Student: The target is an integrase DNA-binding domain-containing protein from Enterobacterales, possibly just one domain of it, and the binder is an antibody Fv.

Target: MLLNDFKIRSAKPTDKAYTLNDGKGLSLIISPNGVKGWRFRYQFGGKAHMISFGVYGPVSLADARRQREEAKSALANGTNPSDARKAEKIALKYPAKKYL

Starting design: VH: QVQLKQSGAELMKPGASVKISCKATGYTFTGYFMEWVKQRPGHGLEWIGEIYPGTGYTNYNEKFKGKATLTADTSSNTAYMQLSSLTSEDSAVYYCARLVTIDYDKGGKTDGAFWGQGTSVTVSS VL: DIQLTQSPASLSASVGETVTITCRASGNLNNSVAWYQQKQGKSPQLLVYNADNLADGVPSRFSGSGSGTQYSLKINSLQPEDFGNYYCQHAGGRVITFGGGTKLELK

In silico complex, binder last:
């Protein structure tokens, strides 16, 4: 169930996007063009939300897990993680993936 | 059938630059990372870095930043590695490789791992 | 970054013997370990991936095992074609690391 770097690196792109789960709201989307994007799903204000933590490569599994824990901490303090993310929109070499 | 075919051996002088090619056939070049590996006698295998041809994303071993530059030409399905400011420490065999891939969407079928034949670079003193 | 220490550095054995090569890591690899064979003058060939998965076409006398920081490649009943060099590999999120290698020679 939990990801490791082998599973992420070995994931073959297919003709449709598919998801590999790391649990606790974190998942990785394998796009047809081979881009592997981090998603975090959570509840806020009674509604489901999903945000991107960037792409695998620039954002490691450890980095994505750290961002999950930071987002969970924001939720515990009553803050929507997507609002905190607006302050962190400095572009990486690759654009952050939007919600698919 | 997947093949990675590398350019031929190079004899170089100190201070020069060399560019090694790796032509990929038999698979979708833009959909897989390409790894570059150095092998000197007595030093085993050493990872240089990787490129994702579909986006141009590169990731380097810190030891090789400033030494190696990875590029890809998607029109010719060819990856390149340029080595700059050559010294005798750069004398080695260099490989391109595509590591094992698995089709997790279709039951975990393996797609194998593939290595080029290697390119020997010799830097004369 | 993860460092890999491979042992032994060299090993002499006879056809029919069973040998074990060990790869020790400076941190938890979470089974992200591969093993390669390289014969002289040839490119590396994948034997094992994800710690214990045998690659297609590799004889069943090869096996991988381990967890955490310690991993092993075992070769049962050595054959003449098994002599050569062996490398463990870890592919992390940012860095790929190889062990120092093991030269397996005919006694």
């Amino acid at each position: 169930m939990l990801l490791n770097d082998f599973k992420i690196r070995s994931a073959k792109p297919t003709d449709k996007a598919y998801t590999l789960n790391d649990g606790k709201g974190l998942s990785l989307i394998i796009s047809p063009n081979g881009v592997k994007g981090w998603r975090f799903r959570y509840q806020f204000g009674g509604k489901a939300h999903m945000i991107s933590f960037g792409v695998y490569g620039p954002v490691s599994l450890a980095d994505a897990r750290r961002q999950r824990e930071e987002a969970k901490s924001a939720l515990a303090n009553g803050t929507n993680p997507s609002d905190a993310r607006k302050a962190e929109k400095i572009a990486l070499k690759y654009p952050a993936k939007k919600y698919l | 059938q997947v093949q990675l075919k590398q350019s031929g051996a190079e004899l170089m002088k100190p201070g020069a630059s060399v560019k090694i090619s790796c032509k990929a056939t038999g698979y979708t070049f833009t959909g897989y990372f390409m790894e570059w590996v150095k092998q000197r006698p007595g030093h085993g295998l050493e990872w240089i870095g990787e490129i994702y041809p579909g986006t141009g994303y590169t990731n380097y071993n810190e030891k090789f930043k400033g030494k190696a530059t990875l590029t890809a030409d998607t029109s010719s399905n060819t990856a390149y590695m340029q080595l700059s400011s050559l010294t005798s420490e750069d004398s080695a065999v260099y490989y391109c490789a595509r590591l094992v891939t698995i089709d997790y969407d279709k039951g975990g079928k393996t797609d194998g791992a593939f290595w080029g034949q290697g390119t020997s670079v010799t830097v004369s003193s | 970054d993860i460092q890999l220490t491979q042992s032994p550095a060299s090993l002499s054995a006879s056809v029919g013997e069973t040998v074990t090569i060990t790869c020790r890591a400076s941190g938890n690899l979470n089974n992200s370990v591969a093993w390669y064979q390289q014969k002289q003058g040839k490119s590396p060939q994948l034997l094992v991936y994800n710690a214990d998965n045998l690659a297609d076409g590799v004889p069943s006398r090869f096996s991988g095992s381990g967890s955490g920081t310690q991993y092993s490649l075992k070769i049962n009943s050595l054959q003449p074609e098994d002599f050569g060099n062996y490398y463990c590999q870890h592919a992390g999120g940012r860095v790929i690391t190889f062990g120092g290698g093991t030269k397996l020679e005919l006694k």

How does the antibody sit?

Tutor: Every structure here, and every gain, loss or tie, is a computed estimate rather than a measurement. Numbering is sequential along each chain. Antibody residues carry VH or VL, and the rest are the target's.

The Fv covers a short helix and nearby loops. On that helix, R9 forms salt bridges with VH E35 and VH E50 and hydrogen bonds with the backbone of VL G92 and VL G93. F6 lies against VH V100, VH I102 and VL Y49. CDR-H3 runs along S10 to K12, where VH D111 makes a salt bridge, while VL R94 pairs with D63.

Student: Is VH D105N a gain or a loss for binding?

Tutor: A predicted gain, so it becomes the working design. This CDR-H3 residue rests against Y18 both before and after. Asparagine keeps the shape of aspartate without its charge, which may suit an aromatic neighbour better. VH T101 also comes to touch K12, and VL S32 gains a hydrogen bond to N4.

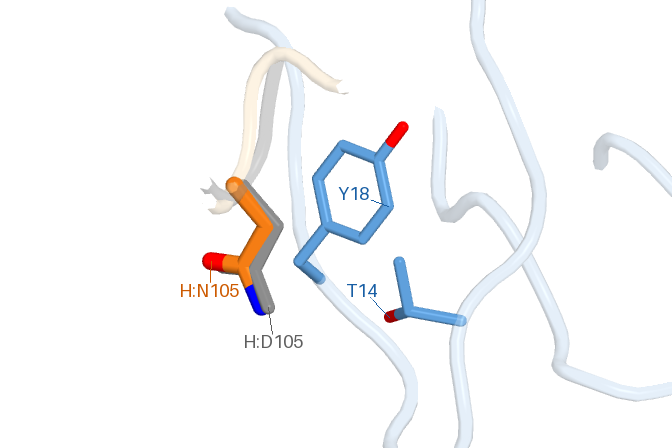
VH D105N near target T14 and Y18, with the old side chain gray, the new one orange and the target's residues blue. The close-ups each come from a single predicted structure, whose polar contacts are dashed; the text goes by what most predictions agree on, which may be fewer bonds.

Student: Indicate whether VH E50P raises, lowers or preserves binding.

Tutor: It lowers predicted binding sharply and is dropped. The CDR-H2 glutamate forms a salt bridge with R9, whereas proline makes no lasting contact. VH E35 pairs with R9 in this model, but that apparently cannot compensate. Proline may also distort the local backbone.

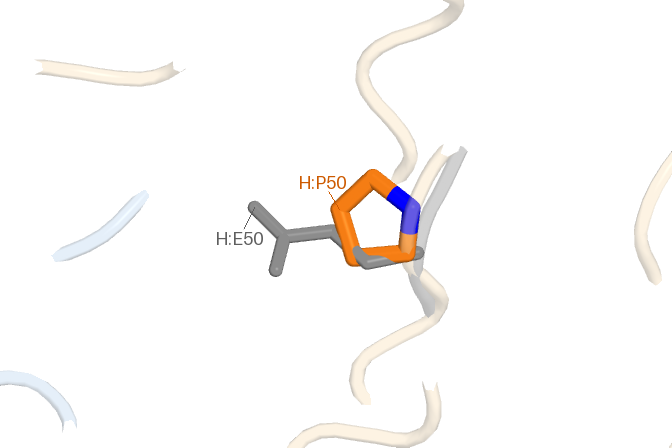
VH E50P, with the old binder laid onto the new pose and no target residue close enough to draw.

Student: What is VH Y32H/N105G likely to do to binding?

Tutor: Likely nothing much, so the working design stands. In CDR-H1, histidine keeps the tyrosine's contact with K12 and adds P13, while glycine all but lets go of Y18. The effects could cancel, or an uncharged residue at VH 105 may matter more than contact with Y18.

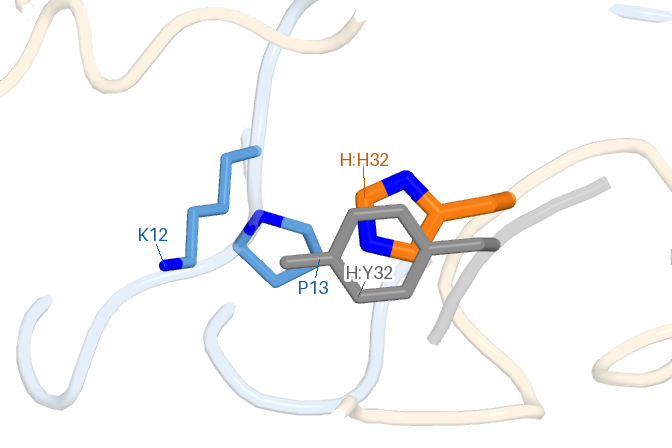
VH Y32H beside target K12 and P13, with the old binder laid onto the new pose.

Student: Does VH Y57K with VL S32D weaken the interaction?

Tutor: Yes, severely in the prediction, and the pair is discarded. Beforehand, VH Y57 lies against G34 and V35, and VL S32 hydrogen bonds to N4 and the backbone of D5 and F6. Afterwards the complex cannot be placed reliably, so the new contacts are unknown. An aspartate beside D5 could be repelled, and losing the aromatic ring could hurt too, but neither change can be singled out.

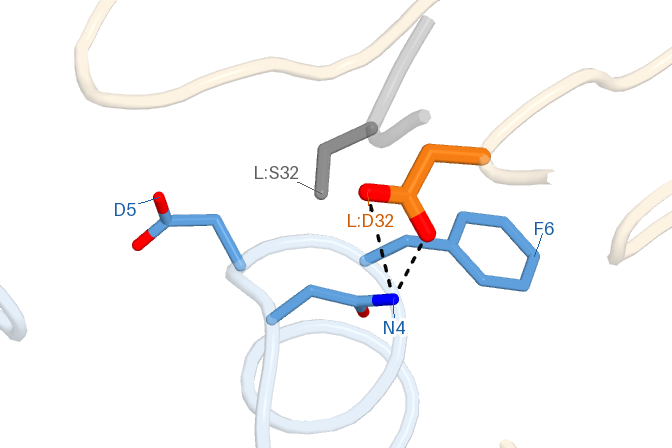
VL S32D with target N4, D5 and F6.

Student: Would you call VH G31K with VL A91L a gain or a loss?

Tutor: A computed gain, and both join the working design. The CDR-H1 glycine only grazes K12 and P13, whereas lysine lies along P13 and N33 and hydrogen bonds to the backbone of P32. In CDR-L3, leucine keeps alanine's contact with R9 while offering more nonpolar surface. Either could be filling unused space, and the credit cannot be divided.

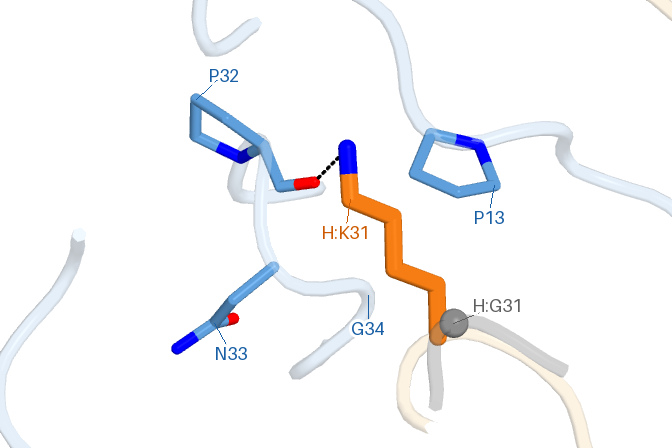
VH G31K among target P13, P32, N33 and G34, with the old binder laid onto the new pose.

Student: Does VL L91V raise, lower or preserve binding?

Tutor: It lowers it in the model, so leucine stays. Valine still touches R9 and adds F6, but VH I102 and VL S32 lose their packing against F6, and VL I96 loses R9. The shorter side chain, branched close to the backbone, seems to support its neighbours less well.

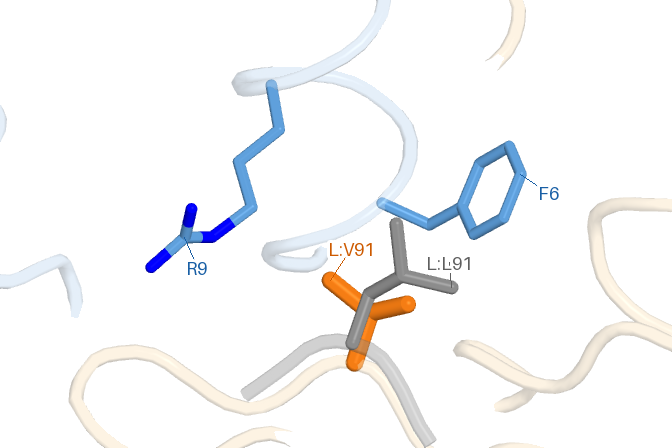
VL L91V next to target F6 and R9.

Student: What is the likely effect of VL G93Y?

Tutor: It likely diminishes binding, and is not kept. Tyrosine reaches Y56, G57 and S60 and hydrogen bonds to the G57 backbone. However, the glycine's backbone bonds to D5 and R9 disappear, and VH Y57 loses its hold on G57. The large ring appears to displace better interactions than it supplies.

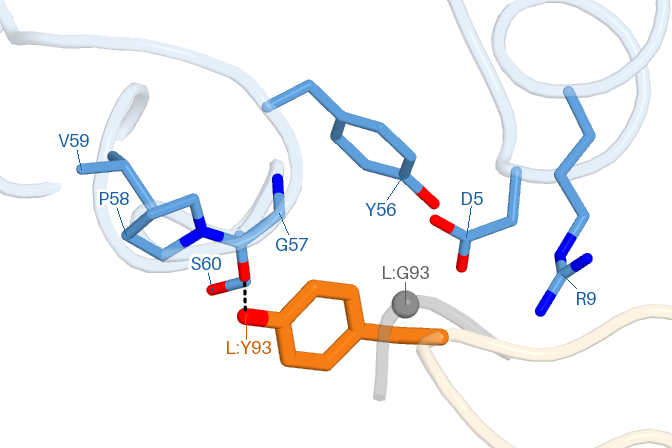
VL G93Y with target D5, R9 and the stretch from Y56 to S60.

Student: Does VH V100M/T101E weaken the interaction?

Tutor: Yes, the predicted loss is large, and both are dropped. Methionine still touches F6, and glutamate touches K12 as threonine does. An acid beside lysine sounds attractive, yet no new salt bridge forms, and the one between VH D111 and K12 is lost. The glutamate may disturb that pairing, or the longer methionine may shift CDR-H3.

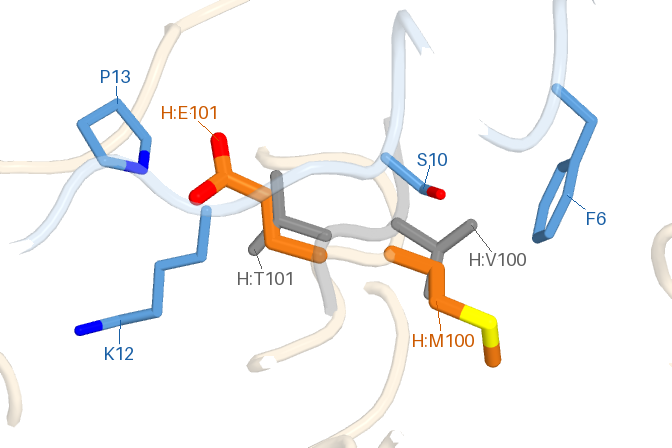
VH V100M/T101E near target F6, S10, K12 and P13.

Student: Is VH N105D with VL G93P a gain or a loss?

Tutor: Seemingly a loss, so the working design holds. In that design VH N105 hydrogen bonds to T14 and rests on Y18, whereas aspartate merely touches T14. Proline meets Y56 and S60 but gives up the backbone bonds to D5 and R9. VH K31 also leaves P13, P32 and N33 for a salt bridge with D15. Both changes are plausible causes, given the earlier trials at these positions.

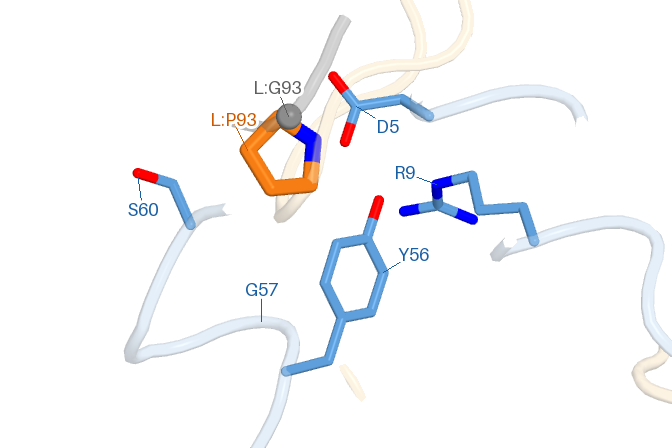
VL G93P with target D5, R9, Y56, G57 and S60.

Student: Indicate whether VH Y52F with VL G93S raises, lowers or preserves binding.

Tutor: It raises predicted binding, and both enter the working design. Serine retains the backbone bonds to D5 and R9, adds hydrogen bonds to D5 and the L61 backbone, and touches Y56 and S60. Unlike tyrosine or proline, it adds contacts while keeping the old ones. In CDR-H2, phenylalanine gives up the tyrosine's bonds to the N33 and V35 backbone but lies against G34 and V35. Serine offers the clearer explanation, though it is not tested alone.

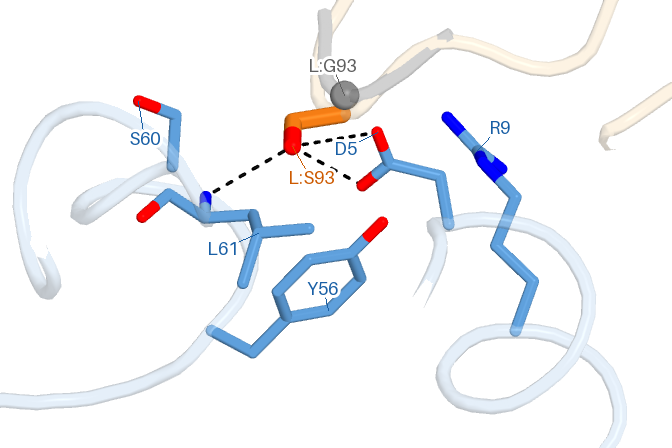
VL G93S among target D5, R9, Y56, S60 and L61.

Student: What is VL G92L likely to do?

Tutor: Likely nothing, so glycine stays. Both residues hydrogen bond to R9 through the backbone, and the leucine side chain finds no steady partner. VL R94 gains a bond to the G57 backbone without evident benefit.

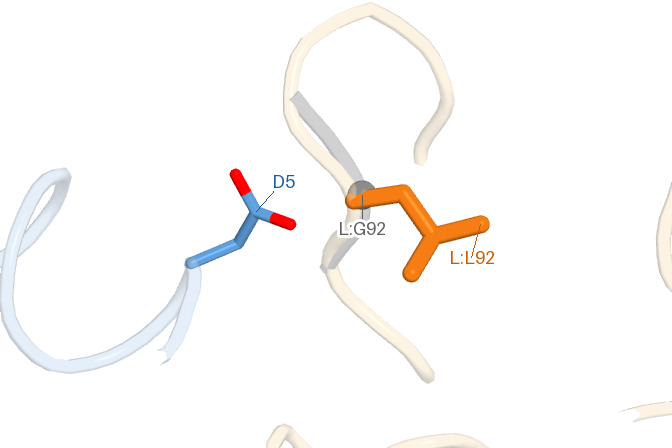
VL G92L near target D5.

Student: Does VH K31V/I102N weaken the interaction?

Tutor: No, it is essentially unaffected in the prediction, and the pair is not adopted. Valine keeps P13 and N33 but loses P32. Asparagine loses isoleucine's packing on F6 and S10 but preserves the backbone bonds with S10 and K12, and VH N105 gains a bond to T14. At VH 102, the backbone may count for more than the side chain.

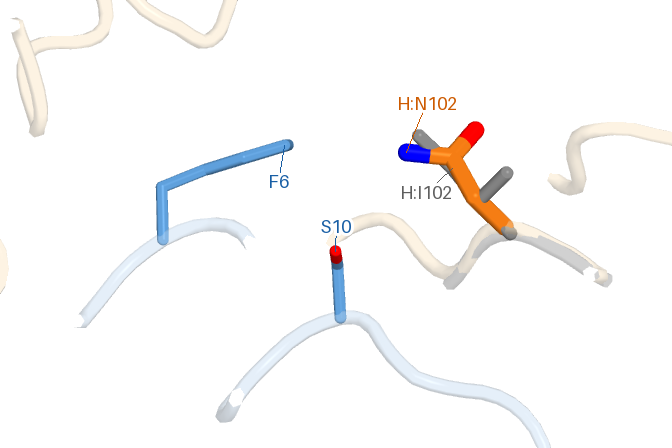
VH I102N beside target F6 and S10.

Student: Is VH T30I a gain or a loss?

Tutor: Seemingly neither, so threonine remains. Both side chains only brush N33 from the edge of CDR-H1, leaving the extra nonpolar surface little to cover.

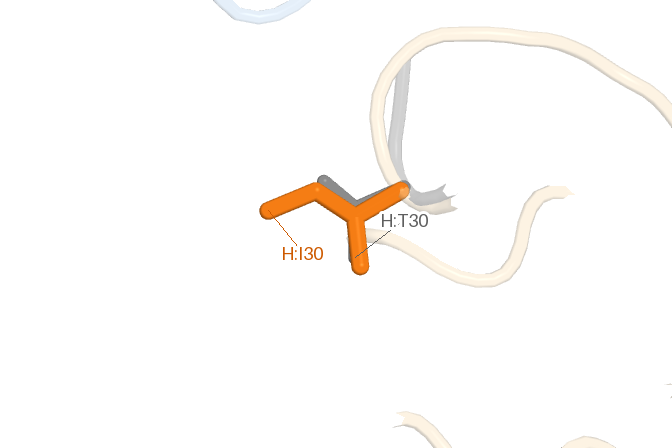
VH T30I, with no target residue close enough to draw.

Student: Does VL N31S raise, lower or preserve binding?

Tutor: It preserves it in the model and is not carried forward. This CDR-L1 asparagine scarcely reaches N4, and the same is true of serine, so there is presumably little to lose.

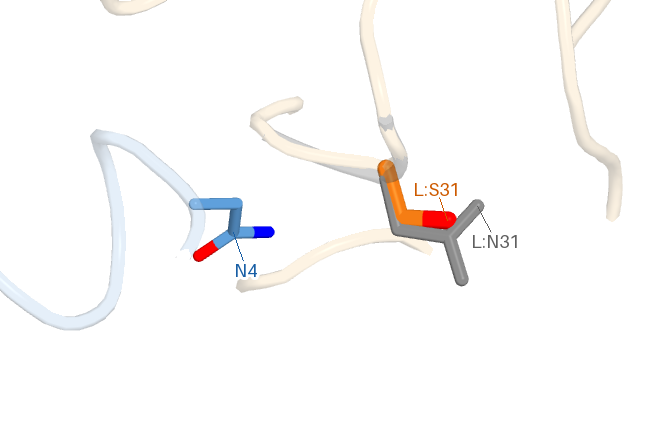
VL N31S near target N4.

Student: What is VH T30S/T101R likely to do to binding?

Tutor: Likely very little, and the working design stands. Serine, like threonine, hardly meets N33. Arginine keeps the contact with K12 and adds S10. Length alone therefore seems an unlikely reason for the earlier loss involving VH T101E, although its charge and the accompanying methionine both remain suspects.

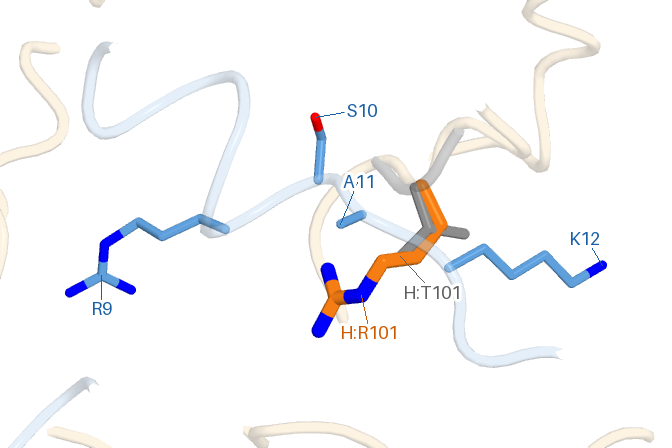
VH T101R along target R9, S10, A11 and K12.

Student: Does VL N31L weaken the interaction?

Tutor: No, the computed interaction is much the same, and asparagine stays. Leucine only skims N4, as asparagine and serine do, which suggests this side chain contributes little.

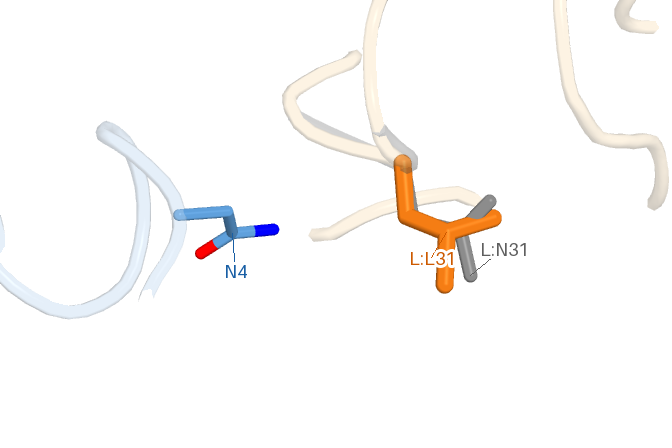
VL N31L near target N4.

Student: Which design is best overall?

Tutor: The one carrying VH G31K/Y52F/D105N and VL A91L/G93S. It is predicted to bind far better than the starting design, and its interface is modelled with confidence.

Final design: VH: QVQLKQSGAELMKPGASVKISCKATGYTFTKYFMEWVKQRPGHGLEWIGEIFPGTGYTNYNEKFKGKATLTADTSSNTAYMQLSSLTSEDSAVYYCARLVTIDYNKGGKTDGAFWGQGTSVTVSS VL: DIQLTQSPASLSASVGETVTITCRASGNLNNSVAWYQQKQGKSPQLLVYNADNLADGVPSRFSGSGSGTQYSLKINSLQPEDFGNYYCQHLGSRVITFGGGTKLELK

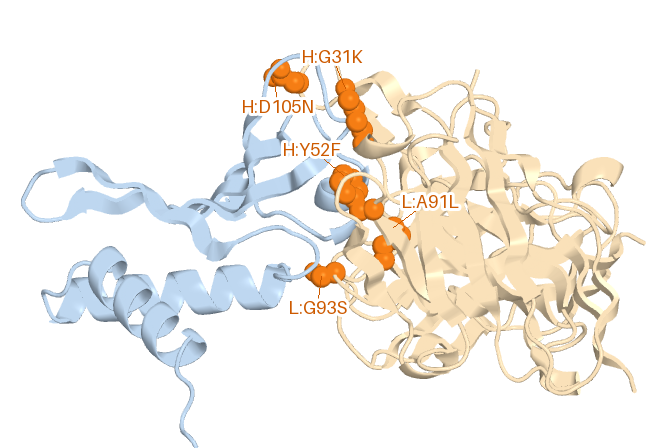
The whole final complex, with the target pale blue, the binder pale orange and the side chains that differ from the start as orange spheres.

Student: What does this target want from a binder?

Tutor: The predictions favor surrounding R9, with acids at VH 35 and VH 50, leucine rather than valine at VL 91, and backbone hydrogen bonds from VL 92 and VL 93. A small residue suits VL 93, and the best design has serine there. That design also covers F6 with VH V100, VH I102 and VL Y49, holds S10 and K12 through the CDR-H3 backbone, and pairs VH D111 with K12 and VL R94 with D63.

Further out, they favor an uncharged residue at VH 105 near Y18, and are consistent with lysine or valine at VH 31 against P13 and an aromatic ring at VH 52 against G34. VH 30 and VL 31 seem to offer little.

They argue against proline at VH 50 and anything at VL 93 that breaks its backbone bonds. Two combinations are also predicted to be costly, without the blame settling on one member: VH V100M/T101E, and VH Y57K with VL S32D.